User: A loop proline, next to a glutamine, marks a nanobody's modelled site on Segregation and condensation protein B from unclassified Candidatus Omnitrophota.

The target is: MDDTQATQVIEALLFVFGQPMALKRLGEILPDLEPVKLRVLIQTLNGDYAASGRAFRIQEVAGGYQLVTEPQFAPWIKRALQQPKPDSVSAAALETLAIVAYRQPITKAEIEAIRGVDVTASLDTLVERGFIRIAGRKESPGRPFLYGTTVEFLRHFGLKSIEALPPMAQPTIPEPEAEAAQPVASPTDAGPDGP

The starting nanobody is: QVQLVESGGGLVQAGGSLRLACIASGRTFGILIMAWFRQAPGKEREFVAAIFRRTGFTYYGESVKGRFTISRDNAKNTVYLQMNRLKPEDTAVYFCAAAEYLSLLIDDEDGYDFWGQGTQVTVSS

Predicted complex (target, then binder):
Amino acid sequence: MDDTQATQVIEALLFVFGQPMALKRLGEILPDLEPVKLRVLIQTLNGDYAASGRAFRIQEVAGGYQLVTEPQFAPWIKRALQQPKPDSVSAAALETLAIVAYRQPITKAEIEAIRGVDVTASLDTLVERGFIRIAGRKESPGRPFLYGTTVEFLRHFGLKSIEALPPMAQPTIPEPEAEAAQPVASPTDAGPDGP
Amino acid sequence: QVQLVESGGGLVQAGGSLRLACIASGRTFGILIMAWFRQAPGKEREFVAAIFRRTGFTYYGESVKGRFTISRDNAKNTVYLQMNRLKPEDTAVYFCAAAEYLSLLIDDEDGYDFWGQGTQVTVSS
Repeated sequence: MDDTQATQVIEALLFVFGQPMALKRLGEILPDLEPVKLRVLIQTLNGDYAASGRAFRIQEVAGGYQLVTEPQFAPWIKRALQQPKPDSVSAAALETLAIVAYRQPITKAEIEAIRGVDVTASLDTLVERGFIRIAGRKESPGRPFLYGTTVEFLRHFGLKSIEALPPMAQPTIPEPEAEAAQPVASPTDAGPDGP
Repeated sequence: QVQLVESGGGLVQAGGSLRLACIASGRTFGILIMAWFRQAPGKEREFVAAIFRRTGFTYYGESVKGRFTISRDNAKNTVYLQMNRLKPEDTAVYFCAAAEYLSLLIDDEDGYDFWGQGTQVTVSS
């Protein structure tokens, strides 16, 4: 594969993934290219982007490489993305999150046994926000997913470690009766907040 | 900031038993999960077993289920691996590992931030 083709492959991969891709991962996909060569090709791409005045570049970040927009375009991008950034999570989702944090690793059925309600929507929200992840499958019939908390959970809630959780079973969210009183199809607990 | 030290390795006859220990020191308060991995000569590192510090939940690699038992003593910051019915295929360096949060699946070695030096286990036929 020549350098032109290699740079096109790298660009396509970074475009498709939309998240940082580690140099090791790029090397696995392009095994004939040494890490030094991969860095040179990425520098070549950035040089081409700069020379042609593109609105984006490749940024090296902890964990790999990703395409990012140039900083001068931030005002327009902010306007285009102008939505309330939901920092808050519904009371239902917070109760589910607390159960995962205290009982992890835990299955959906085990959470539902504690809460007495369907938690599908809450789990989907918590996974999407990056607060919990699938950790594996439990060795039981159906081999259900096991859930646990992430570093983003710790960071978002200002915790140094998982052991910094309060000893109480309830989270700092509204009382459980608020969830029992809410219609399953009425997501009125979603609201804007800072930052 | 977290140091892990393994002990209990050695030479044992096939069918025998060994008990490994891993003692954690330093800033151990935040450890969520501890695990054992093993590496035979010329092979990739293989997940053996894991235990969650708070709940005591255990997770086992397929090759050791029913033969190995992982346990913990939180007061001593120690995790044990009881290895029974040992086979020559169990010969490896056994490593203790720990993480403060789940970054990957339980059995993925890249999800563990702290590692011990390893202890040799040799199972003779």

How do they meet?

Reply: All structures and binding effects discussed here come from computation, not measurement. With each chain numbered sequentially, that proline is target P105, and the binder's CDR2 covers it. CDR1 reaches target I162 and E163, while CDR3 makes backbone hydrogen bonds to target strand residues A135 and T149. Each mutant is compared with the template, the best design so far, initially this nanobody.

User: Binder F52 rests against target Q104 and P105. What does F52->R do?

Reply: It is predicted to be strongly deleterious, so the template keeps F52. The mutant has no reliable placement on the target. Arginine's flexible, charged chain is probably a poor substitute for a flat ring against proline.

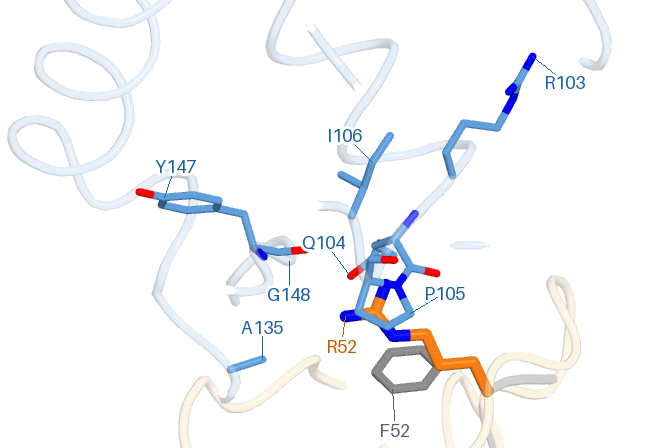
F52->R is overlaid on the template's pose, with the old side chain gray, the new one orange and target residues, including Q104 and P105, blue. Throughout, dashed lines are the polar contacts of just the one model drawn; the text follows the consensus of the predictions, so the two can differ.

User: In CDR3, the backbone of S103 hydrogen-bonds to target R133. How about S103->L?

Reply: This mutant is predicted to bind far worse, and serine stays. Its contacts are uncertain. Leucine has the same backbone groups, so its greasy bulk is the likelier problem.

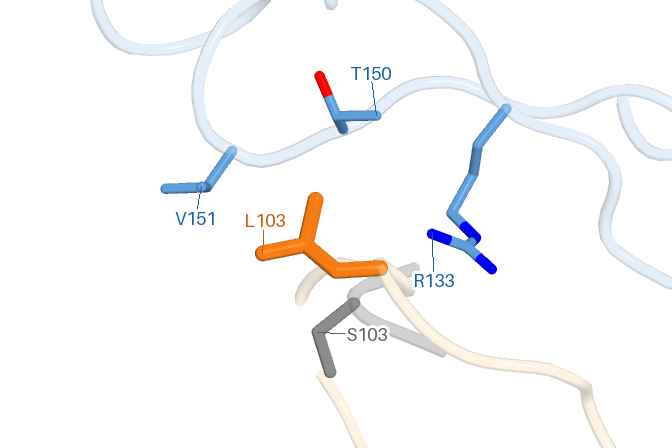
S103->L is overlaid on the template's pose near target R133, T150 and V151.

User: G30 in CDR1 only grazes target S161, I162 and E163. What happens with G30->L?

Reply: The change is predicted to diminish binding sharply and is dropped. No dependable pose emerges. Leucine may crowd the target, or the loop may need a backbone shape that favors glycine.

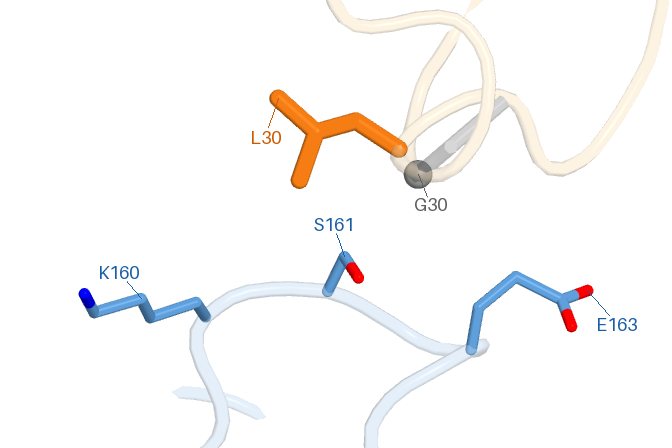
G30->L appears on the template's pose beside target K160, S161 and E163.

User: Binder L102 contacts target R133, A135 and G148, and pairs its backbone with target T149. And L102->Q?

Reply: Glutamine is predicted to be highly deleterious, so leucine remains. The binding arrangement becomes doubtful, perhaps because a polar amide must shed water against these strands without finding good hydrogen-bond partners.

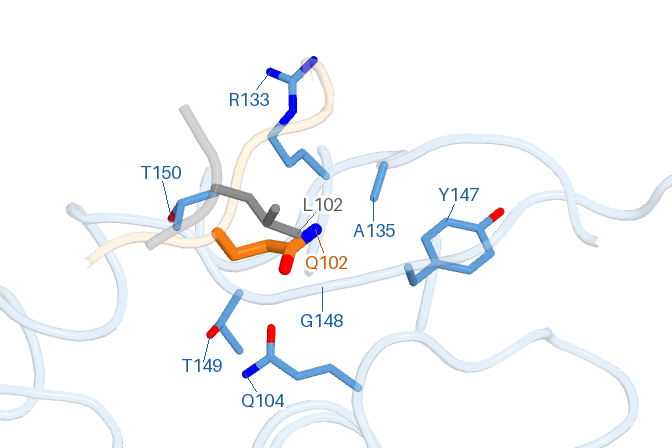
L102->Q is superimposed on the template's pose among target R133, A135, G148 and T149.

User: Further along CDR3, L105 leans on target A135. How does L105->V fare?

Reply: It is predicted to bind much worse and is set aside. There is no trustworthy pose to inspect. Valine is also hydrophobic, but being shorter and branched next to the backbone, it may lose reach or distort the loop.

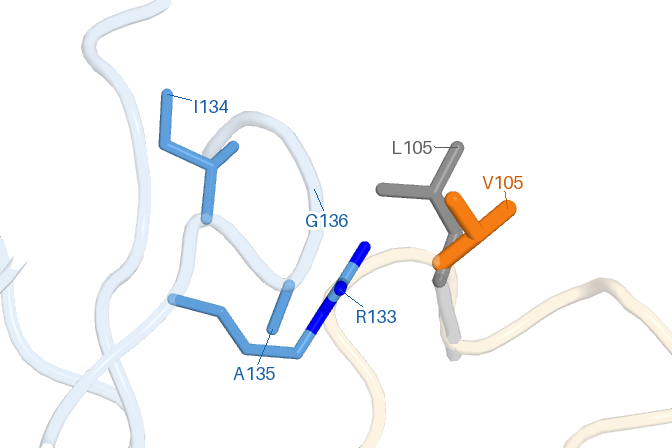
L105->V is drawn on the template's pose by target I134, A135 and G136.

User: Back at binder S103, with its backbone bond to target R133, what about S103->F?

Reply: Phenylalanine is predicted to diminish binding greatly, leaving the template unchanged. The mutant cannot be placed with confidence. Together with leucine, it suggests that large hydrophobic groups suit this position poorly.

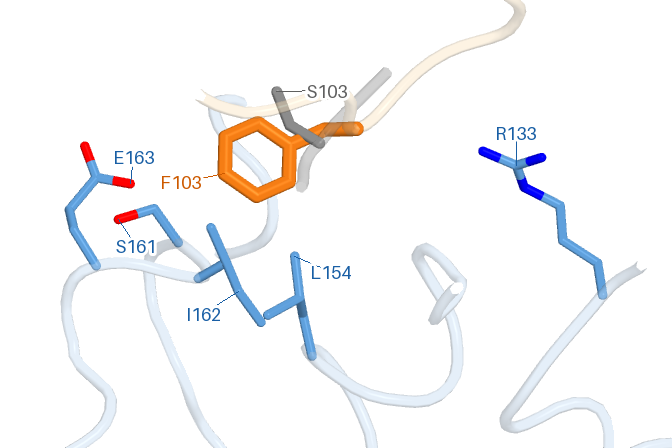
S103->F is shown with target R133, L154, I162 and E163.

User: F52->Y adds a hydroxyl to the binder ring touching target Q104 and P105. What follows?

Reply: The mutant is predicted to bind far worse, so F52 stays. Its pose is unresolved. Aromaticity alone seems insufficient, and the ring's tip may lack room or a partner for a hydroxyl.

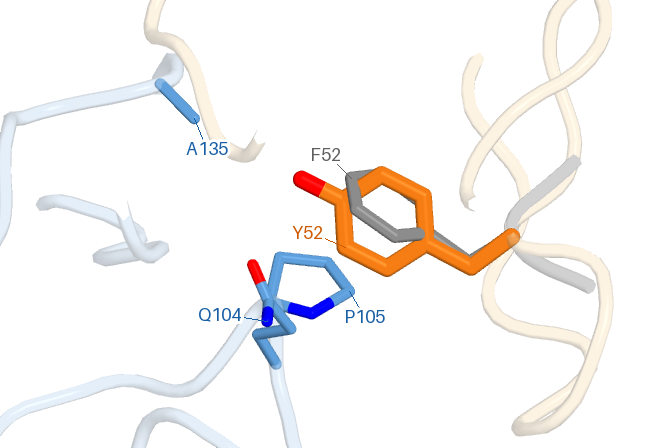
F52->Y is overlaid on the template's pose with target Q104, P105 and A135.

User: What about L102->G, removing the binder side chain that meets target R133, A135 and G148?

Reply: That is predicted to be severely deleterious and is not kept. No convincing complex forms in the model. Glycine offers no side-chain packing and loosens the backbone, so both changes here point to a need for nonpolar bulk.

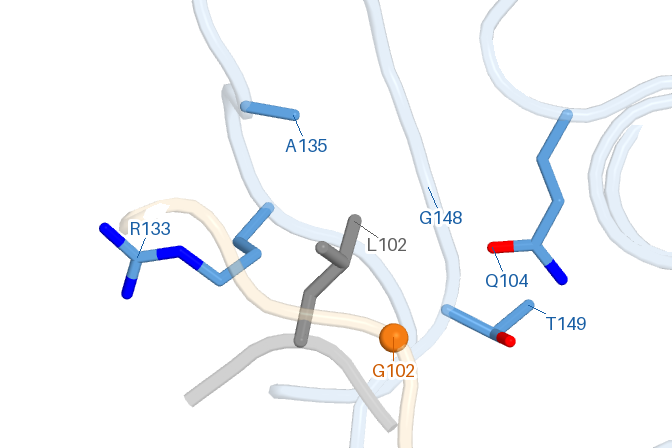
L102->G appears on the template's pose near target R133, A135, G148 and T149.

User: Y59 in CDR2 lies against target L146. What does Y59->S do?

Reply: It is predicted to boost binding, and this mutant becomes the template. S59 has no persistent contact with the target, so contacts do not explain the gain. Possibly a smaller residue lets its neighbors settle better.

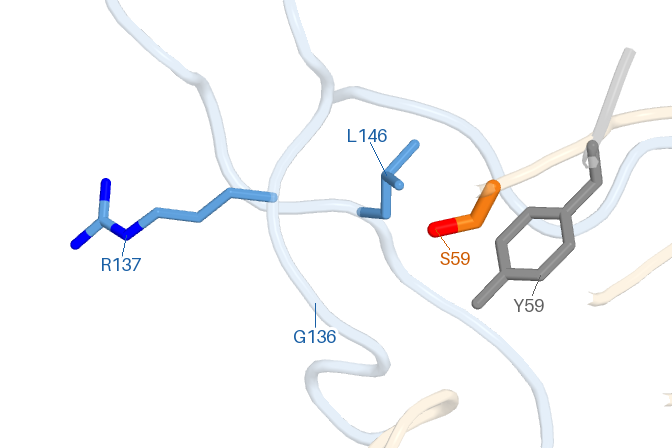
Y59->S is shown near target G136, R137 and L146.

User: On this template, how does G30->L fare, at the binder glycine that skims target S161, I162 and E163?

Reply: Again it is predicted to bind much worse, and glycine stays. The pose is unreliable with either residue at binder position 59, suggesting a local constraint on space or loop shape.

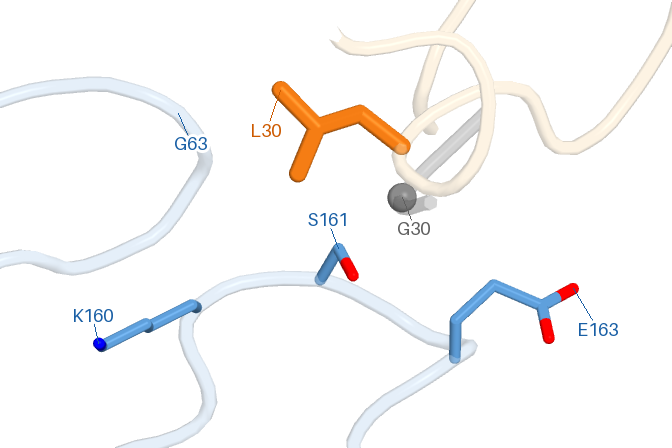
G30->L is drawn with target G63, K160, S161 and E163.

User: L32 in CDR1 touches both Q104 and I162 of the target. What about L32->N?

Reply: Asparagine is predicted to be strongly deleterious, so L32 is retained. New contacts cannot be assigned with confidence. Leucine probably bridges two separate stretches of the target, which a shorter, polar side chain would do poorly.

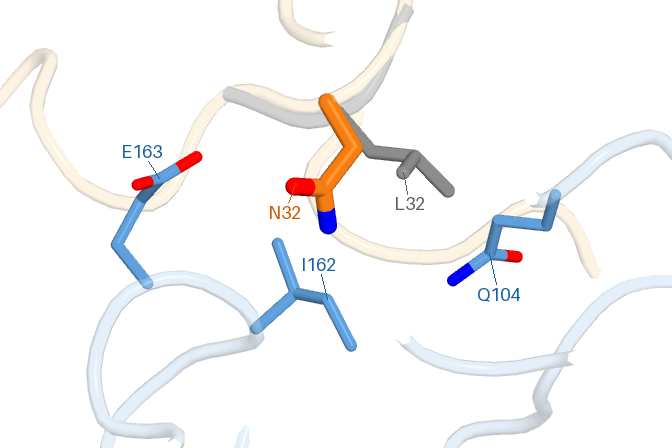
L32->N is superimposed on the template's pose beside target Q104, I162 and E163.

User: And F52->S, at the binder's contact with target Q104 and P105?

Reply: It is predicted to diminish binding severely and is discarded. The model finds no secure pose. Serine presumably leaves the proline uncovered, and all three replacements fit a preference for a large, wholly nonpolar side chain.

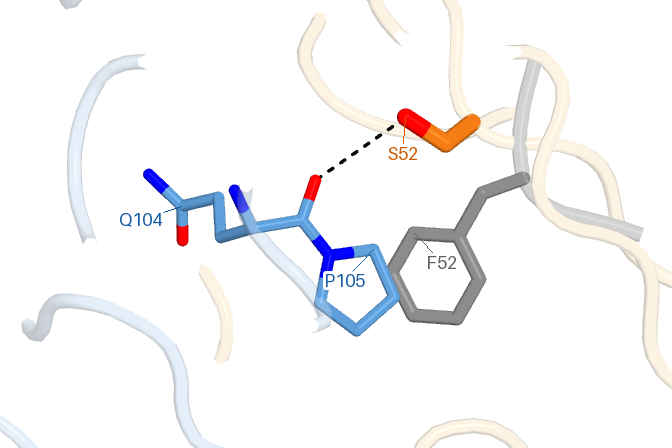
F52->S is shown with target Q104 and P105.

User: S103->D puts a negative charge where the binder backbone bonds to target R133. What is the result?

Reply: The change is predicted to be about neutral, and the template keeps serine. D103 retains that bond, touches target V151 and hydrogen-bonds to its backbone. However, binder L102 loses its packing against target R133, A135 and G148, so gains and losses may cancel. A small polar residue seems tolerable here.

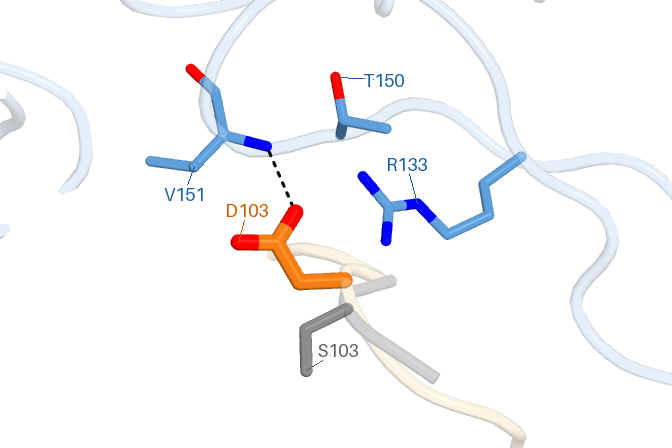
S103->D is drawn beside target R133, T150 and V151.

User: F57 in CDR2 sits on target P105 and L146. How does F57->L do?

Reply: This mutant is predicted to bind far worse and is not carried forward. Its placement is uncertain. Leucine keeps the hydrophobic character but may lack the broad, flat face needed to cover both residues.

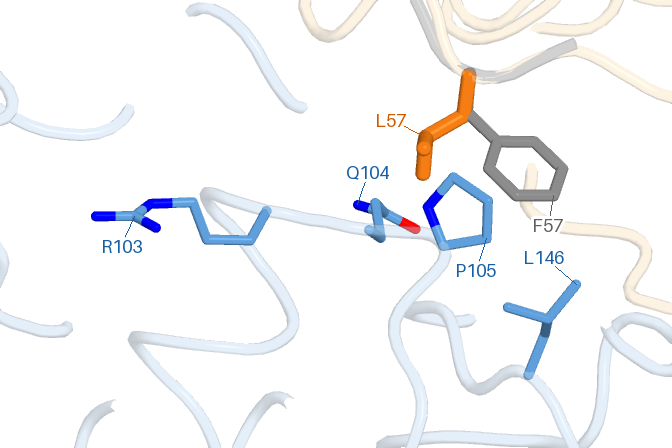
F57->L is overlaid on the template's pose near target Q104, P105 and L146.

User: F29 in CDR1 presses against target E163. What comes of F29->K?

Reply: Lysine is predicted to be highly deleterious, so the template keeps F29. The pose is too uncertain to show whether it pairs with the oppositely charged glutamate. The ring may supply packing or support the shape of CDR1 in a way that a flexible, charged chain cannot.

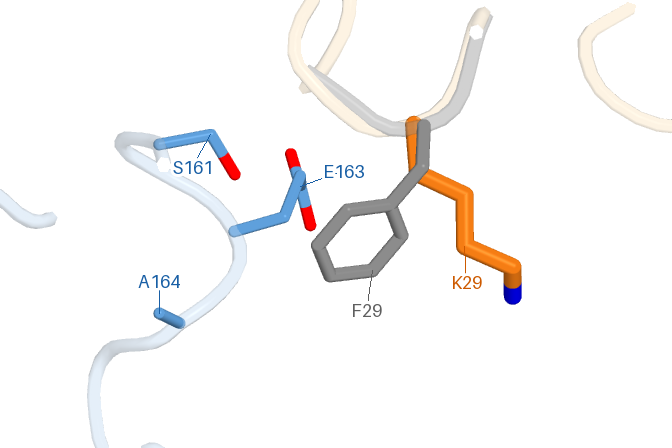
F29->K appears on the template's pose beside target S161, E163 and A164.

User: With binder F57 still against target P105 and L146, what about F57->Y?

Reply: Tyrosine is predicted to be beneficial and joins S59 in the template. Y57 contacts the same two residues, supporting the idea that a ring matters here. The contacts do not account for the improvement, though the hydroxyl might suit a partly exposed edge.

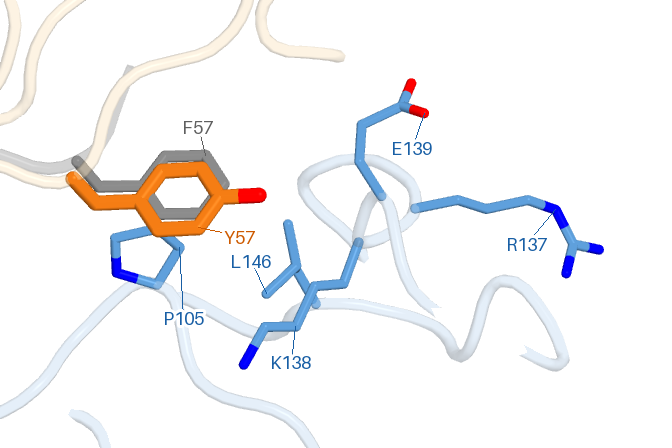
F57->Y is shown among target P105, R137, K138, E139 and L146.

User: L104 in CDR3 merely brushes target R133. What does L104->G do?

Reply: The mutant is predicted to bind better, so G104 enters the template. It makes only faint contact with target R133 and A135, and binder S103 loses its backbone bond to R133. Those contacts hardly explain a gain. Glycine may relax the loop while removing a hydrophobic group that has little to pack against.

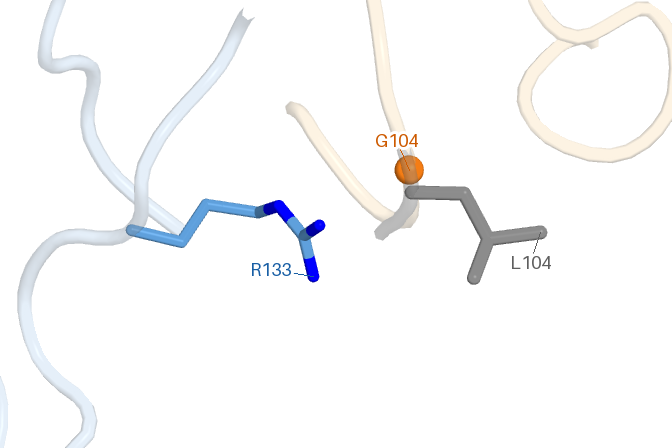
L104->G is drawn next to target R133.

User: Binder Y101 nestles against V151 and L154 on a target helix. How about Y101->N?

Reply: It is predicted to diminish binding, so tyrosine stays. N101 still touches target V151 but no longer reaches L154. Binder R54 also loses contact with target M168, and binder L102 loses its backbone bond to target T149. The large ring probably both covers this hydrophobic patch and steadies the binder's position.

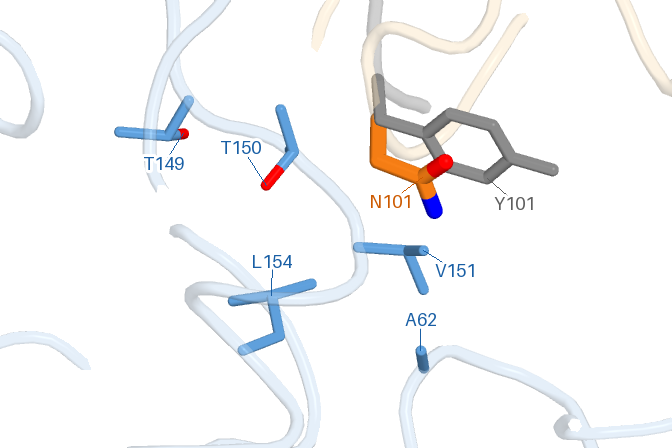
Y101->N is shown near target T149, V151 and L154.

User: Which design is best overall?

Reply: The one carrying F57->Y/Y59->S/L104->G. It is predicted to bind far better than the starting nanobody, with a confidently modelled interface.

Its sequence is: QVQLVESGGGLVQAGGSLRLACIASGRTFGILIMAWFRQAPGKEREFVAAIFRRTGYTSYGESVKGRFTISRDNAKNTVYLQMNRLKPEDTAVYFCAAAEYLSGLIDDEDGYDFWGQGTQVTVSS

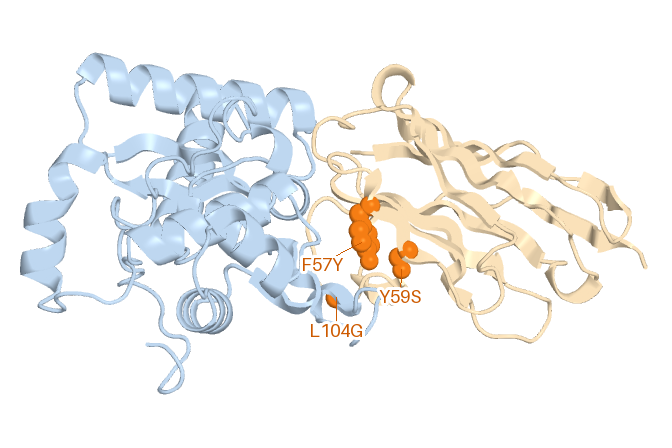
The whole final complex is shown with the target pale blue, the binder pale orange and the side chains changed by F57->Y/Y59->S/L104->G as orange spheres.

User: What does this target want from a binder?

Reply: The predictions favor aromatic rings around target P105, with phenylalanine at binder position 52 and preferably tyrosine at 57. They favor phenylalanine at binder 29 against target E163, leucine at 32 against target Q104 and I162, leucines at 102 and 105 along the target strands, and tyrosine at 101 over target V151 and L154.

The modelled interface also has backbone pairing from binder L102 and I106 to target T149 and A135, and a hydrogen bond from binder T55 to the backbone of target Q104. Binder R27, R54 and K65 form salt bridges with target E60, E163 and E139 respectively, although R27 also lies near the like-charged target R39. No mutant isolates these polar contacts.

Elsewhere on the binder, the predictions favor small residues: glycine at 30 and 104, serine at 59, and serine or aspartate at 103. They argue against bulky hydrophobic groups at 30 or 103, lysine at 29, added polarity at 52, and shrinking the side chains that carry the packing, even by changes as conservative as leucine to valine.